Interviewer: The target is a DUF2344 domain-containing protein from Planctomycetota.

Target sequence: MQPPPSPPSGRFLYRLRFEKTGSARFYSHLDMMRLYERALRRTGFPISLSAGFNPRPRITFLSALPLGVESVDEWVEIELTEAWEAEEFLKRFEGQFPDGLRVKEAAKAVGRVAAVEAEYEAELGSKTVDVAALLSRKEIPVERKTPEGPMRTVDIRPWILRVESAGGILTFAIRITDGGSARPEEVLRELGIPGTRVMRTKTVMAAKK

Starting minibinder: DVKEVVDYILENGSPAAKEAAKKFKPEKGLRALVKLLLNHGMSNDAILNLFGDFQYEAFEYIDEFQ

Structure prediction before any mutation:
Amino acid sequence: MQPPPSPPSGRFLYRLRFEKTGSARFYSHLDMMRLYERALRRTGFPISLSAGFNPRPRITFLSALPLGVESVDEWVEIELTEAWEAEEFLKRFEGQFPDGLRVKEAAKAVGRVAAVEAEYEAELGSKTVDVAALLSRKEIPVERKTPEGPMRTVDIRPWILRVESAGGILTFAIRITDGGSARPEEVLRELGIPGTRVMRTKTVMAAKK
Amino acid sequence: DVKEVVDYILENGSPAAKEAAKKFKPEKGLRALVKLLLNHGMSNDAILNLFGDFQYEAFEYIDEFQ
């Protein structure tokens, strides 16, 4: 009778919620990827690596928060080769991130998810906006730079789900699809308030196909 | 591996992403693929959803083109 083979190392998925606020809103998405990679190396997690000539830690952000936008609801998926208690992320990441970046929740996850909607809020102060005028438009063409040539016109109306203004607070929700999405700065510009500071308040997730 | 990304898009992407991927020759490289998707007007989040574990490589090129 032969002994059973050693079990293979597993692939254990975790999903973490973090906040990106204050001066941290100016870390680029690449900066964020590097910060998480460094934190994971420093803290001894058994990270799964990608295949190929340049293996990378398997760290997957659900969305790229635009530069200058704050968030209280960012999400990252991290894969380990061993099953660990999810609370270890909170314990071991303490002190590993600069001010304004904070991991708030961690849980074991079963399957991958994708961001399908993002909700935002912006304080208007003395600014006013005509939400009804925006929502009544059948098309909202905006200009986007392309790598090769002239600006490309994109209709962002299909990705604007909700827009409300009440009590000096603008709130809006943007759909995220594989075919495209709107950018929060585009919505702000079409409302006549470009450059207004905005916070993502919610990332809506769905199971990844 | 660019071919792996192209194959993933052909199998799992939106109709627009699949159409772009059908015409794309993997030997042109990841930079060219990211460029093509941006020229089709895809958002950064849509590209991240498409690339999954290859987000580092993709976003270096997204950042270059902005």

Designer: Every structure and effect here comes from computation, and none has been confirmed by experiment.

Interviewer: Is the E60K mutant, edited in the binder's last helix, a stronger binder than the start?

Designer: Yes, it is predicted to be stronger, and it becomes the working design. Both side chains touch target L30, and binder Y56 now joins them. Removing a negative charge from an acidic helix may help, but the contacts give no clear reason.

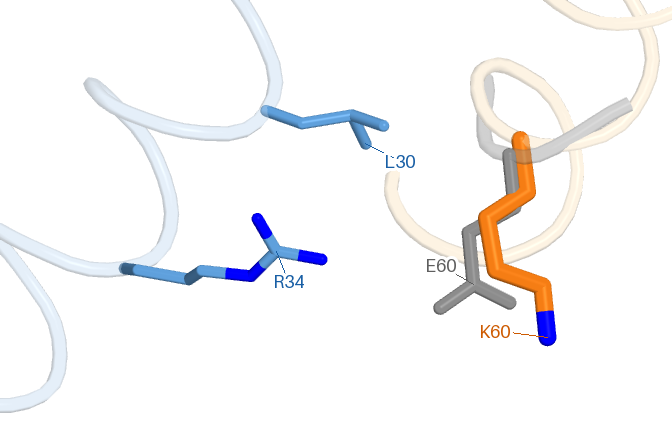
E60K near target L30 and R34, with the old side chain gray, the new one orange and target residues blue. These views use one predicted model apiece and draw its polar contacts as dashes; the description keeps to bonds found in a majority of the models.

Interviewer: How should M42E with F59L rank against the working design?

Designer: Below it in predicted binding. Loop residue 42 goes from resting on target D178 to grazing it, with like charges now close. The smaller leucine at 59 keeps target H29 and gains F61, but loses L30 and A64. Either edit could be responsible.

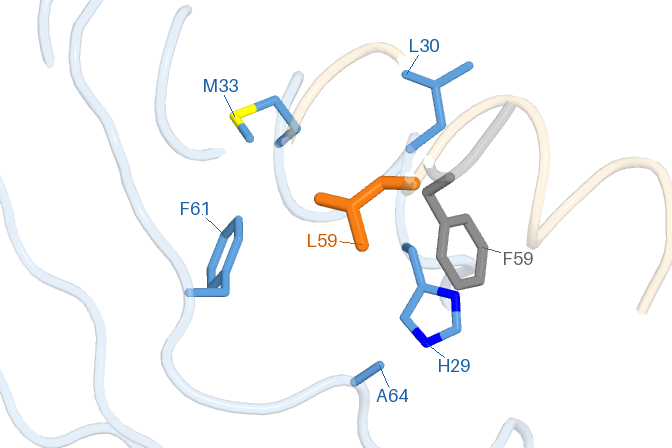
F59L with target H29, L30, M33, F61 and A64.

Interviewer: Is Q55F with F65L worth pursuing?

Designer: No, predicted binding is far worse, with no reliable placement of the binder. Binder Q55 normally hydrogen-bonds to the backbone of target F61, which a phenylalanine side chain cannot do. Binder F65 normally lies against target P147, so both edits disturb contact points.

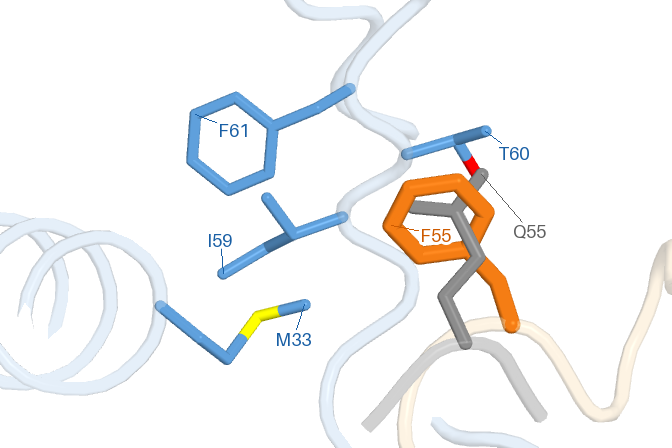
Q55F with target M33, I59, T60 and F61.

Interviewer: How do Y8T and N49S alter recognition of the target?

Designer: Predicted recognition is about the same, so neither is kept. Position 8, in the first helix, has no lasting target contact either way. Serine at 49 gives up target A114, but keeps the backbone hydrogen bond to target K208 and adds another bond to it.

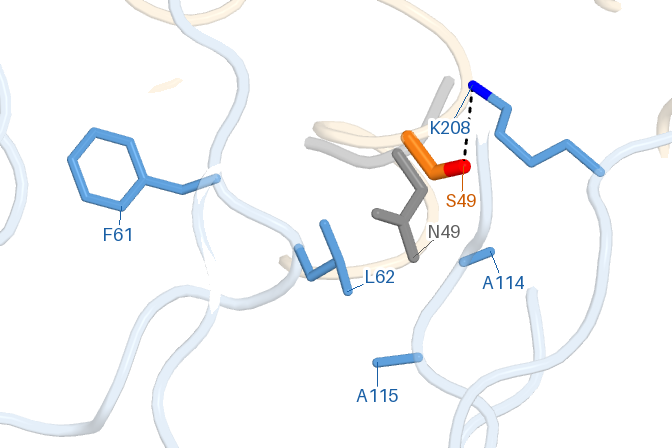
N49S with target A114, A115 and K208.

Interviewer: Does Y56D bring about stronger binding?

Designer: No, modelled binding weakens. The tyrosine, on the last helix, spreads across target L30, M33, R34 and R56 and hydrogen-bonds to R34. Aspartate offers only a salt bridge to R56, apparently a poor exchange for that broad coverage.

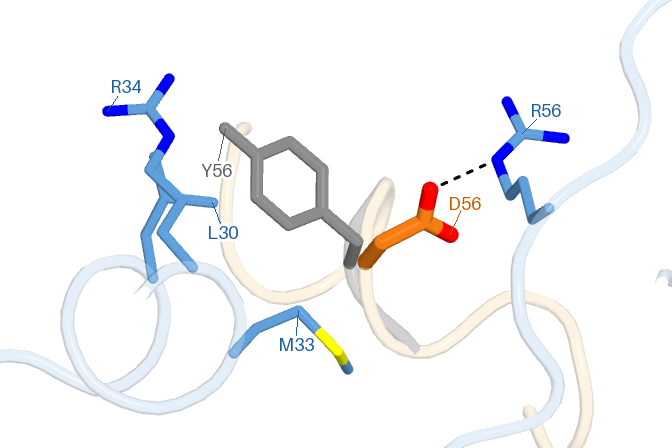
Y56D with target L30, M33, R34 and R56.

Interviewer: Would A32G, M42L and L48I together be worth keeping?

Designer: Yes, predicted binding improves, and all three enter the working design. In the fourth helix, isoleucine 48 touches target S63 as well as A64, where leucine reached only A64. Position 42 loosens against target D178, and 32 has no consistent contact before or after. The added packing is suggestive, but this mutant cannot apportion credit.

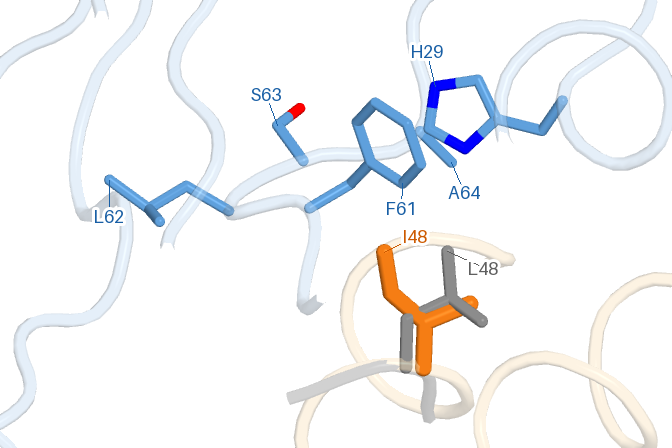
L48I with target F61, L62, S63 and A64.

Interviewer: Is the I48V mutant a stronger binder?

Designer: No, it is predicted to be weaker. Valine, one carbon shorter, keeps target A64 but loses S63, and binder D45 loses its hydrogen bond to that serine. Both isoleucine and valine branch near the backbone, so reach seems to matter too.

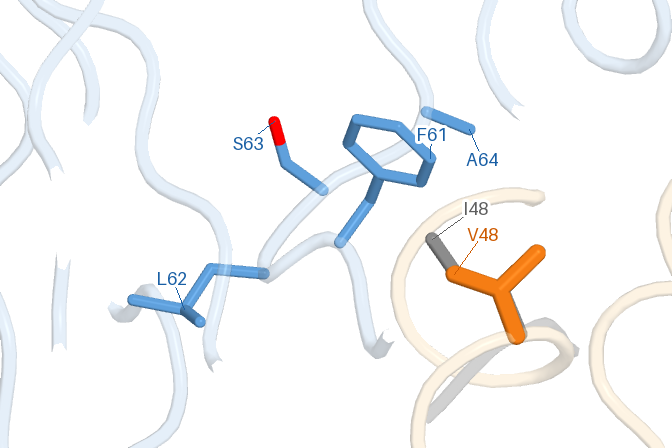
I48V with target F61, L62, S63 and A64.

Interviewer: Where should L42K rank?

Designer: Below the working design, by prediction. Lysine might seem a natural partner for target D178, but it only brushes that residue, as leucine does, and forms no salt bridge. Binder N49 also loses its backbone hydrogen bond to target K208. The local contacts don't explain the decline.

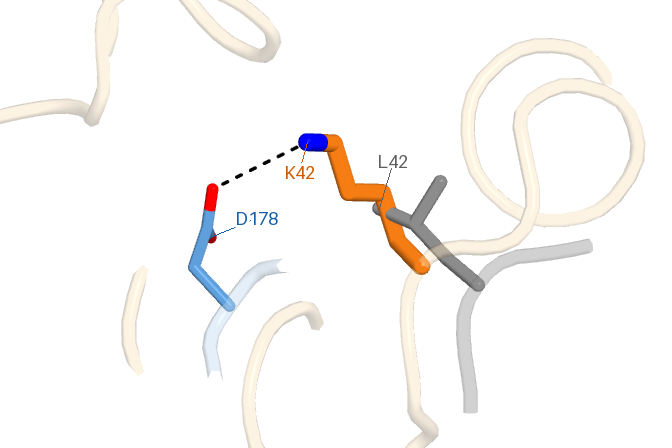
L42K with target D178.

Interviewer: Is N12R with Q55W worth pursuing?

Designer: No, it is predicted to bind far worse, and its position on the target becomes uncertain. Binder N12 only skims target K209, whereas Q55 sits against target T60 and bonds to the F61 backbone. Bulky tryptophan is the likelier culprit, though neither aromatic at 55 appears alone.

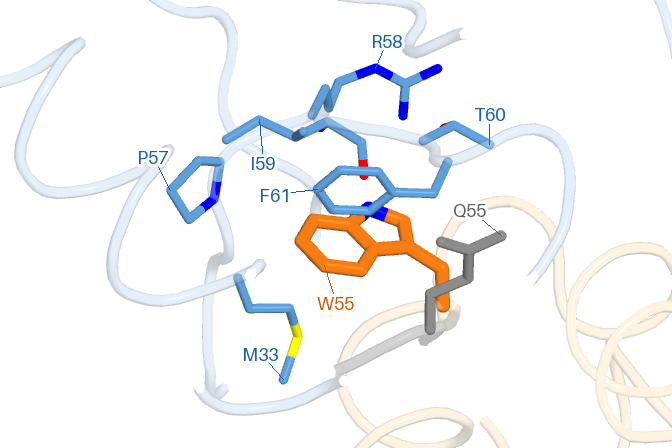
Q55W with target M33, I59, T60 and F61.

Interviewer: How do L36E and D45T alter recognition?

Designer: Predicted recognition improves, and both join the working design. Position 36 stays without regular target contact. Threonine 45, in the fourth helix, drops aspartate's hydrogen bond to target S63 but still nestles against S63 and I176 and bonds to the A64 backbone. Binder D63 gains hydrogen bonds to target S28 and the H29 backbone, while binder N49 loses its bonds to target K208. A neutral residue may be easier to bury at 45, but L36E could also contribute.

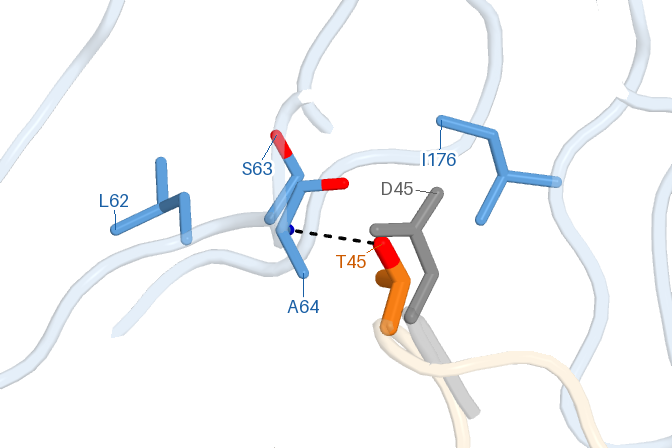
D45T with target L62, S63, A64 and I176.

Interviewer: Does K60I bring about stronger binding?

Designer: No, computed binding weakens. Isoleucine still touches target L30, but binder D63 loses its bond to the target's H29 backbone. Lysine has now outperformed both glutamate and isoleucine, so touching L30 is not the whole story; its length or positive charge may matter.

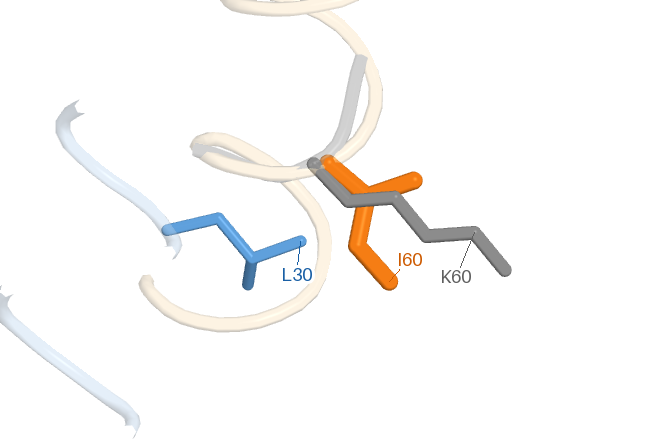
K60I with target L30.

Interviewer: Would T45W, Y56F and F59I be worth adopting?

Designer: No, predicted binding drops sharply, and no dependable bound arrangement emerges. Tryptophan may crowd threonine's place beside target S63 and I176. Phenylalanine at 56 lacks the hydroxyl for bonding to target R34, and 59 loses the ring that lay against target H29, M33 and F61. Their effects cannot be separated.

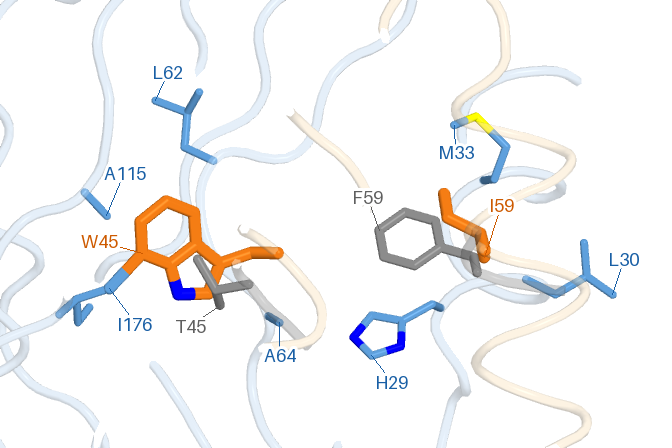
T45W and F59I with target H29, M33, A64 and I176.

Interviewer: Is the L38S and D63G mutant a stronger binder?

Designer: No, it is predicted to be far weaker. Serine 38, in the third helix, gives up leucine's contact with target P147 and merely grazes T146 and R152. Glycine 63 forfeits aspartate's hydrogen bonds to target S28 and the H29 and L30 backbone. Two separate patches suffer at once.

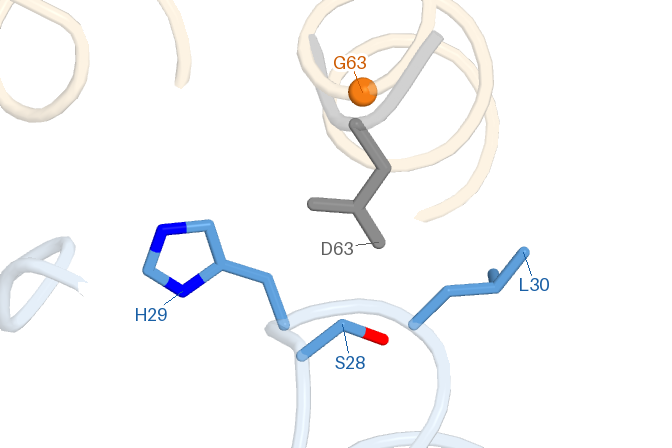
D63G with target S28, H29 and L30.

Interviewer: How should L42K, E57D and F59H together rank?

Designer: Far below the working design in predicted binding. The shorter aspartate at 57 loses glutamate's salt bridge to target R56. Histidine 59 still touches target H29, M33 and F61, but is more polar than phenylalanine. Lysine 42 again only skims target D178, and is already unfavorable alone, so the others' share is unclear.

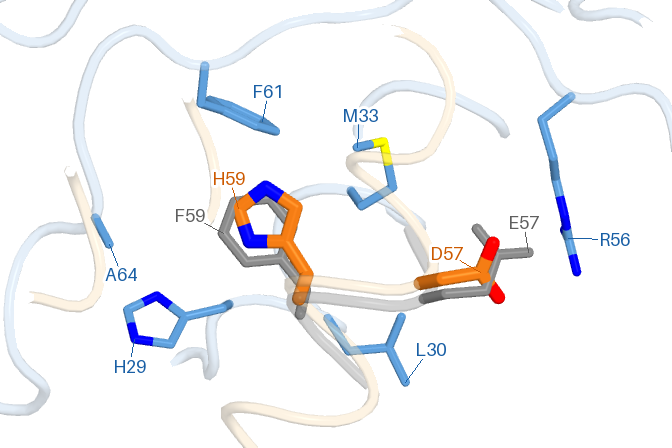
F59H and E57D with target H29, M33, R56 and F61.

Interviewer: Is L42M with F65V worth pursuing?

Designer: No, modelled binding is far worse. Methionine restores closer contact with target D178, valine still touches target P147, and binder N39 loses its hydrogen bond to target E148. Valine may cover the proline less well than an aromatic ring, but the contacts hardly account for so large a fall.

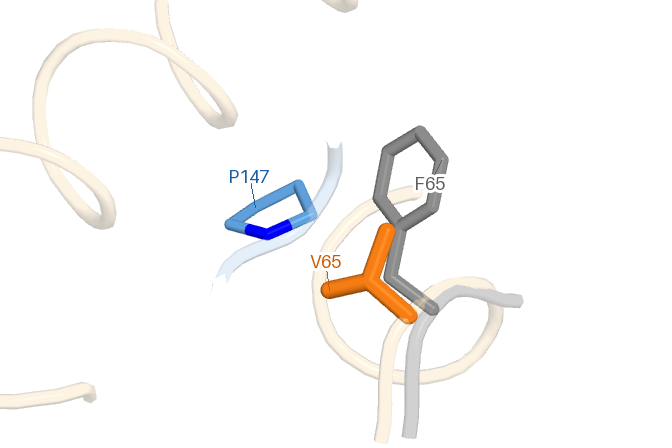
F65V with target P147.

Interviewer: Which design comes out best overall?

Designer: The one carrying A32G, L36E, M42L, D45T, L48I and E60K. It is predicted to bind far better than the start, with a confidently modelled interface.

Final sequence: DVKEVVDYILENGSPAAKEAAKKFKPEKGLRGLVKELLNHGLSNTAIINLFGDFQYEAFKYIDEFQ

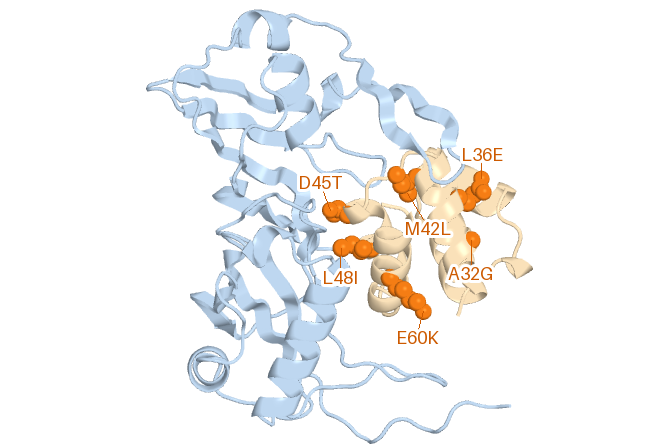
The final complex, with the target pale blue, the binder pale orange and side chains that differ from the start as orange spheres.

Interviewer: What does this target want from a binder?

Designer: The predictions favor a last helix that covers target H29, L30 and M33, with tyrosine at 56, phenylalanine at 59 and lysine at 60. Around these sit polar anchors: binder Q55 to the target's F61 backbone, binder E57 to target R56, and binder D63 to target S28 and the adjoining backbone. They also favor compact threonine at 45 and isoleucine at 48 against target S63 and A64, with binder L38 and F65 on target P147.

Single edits argue against aspartate at 56, valine at 48, lysine at 42 and isoleucine at 60. Combined edits suggest, less certainly, avoiding aromatics at 45 and 55, replacing the phenylalanine at 59 or 65, or shortening 38, 57 or 63.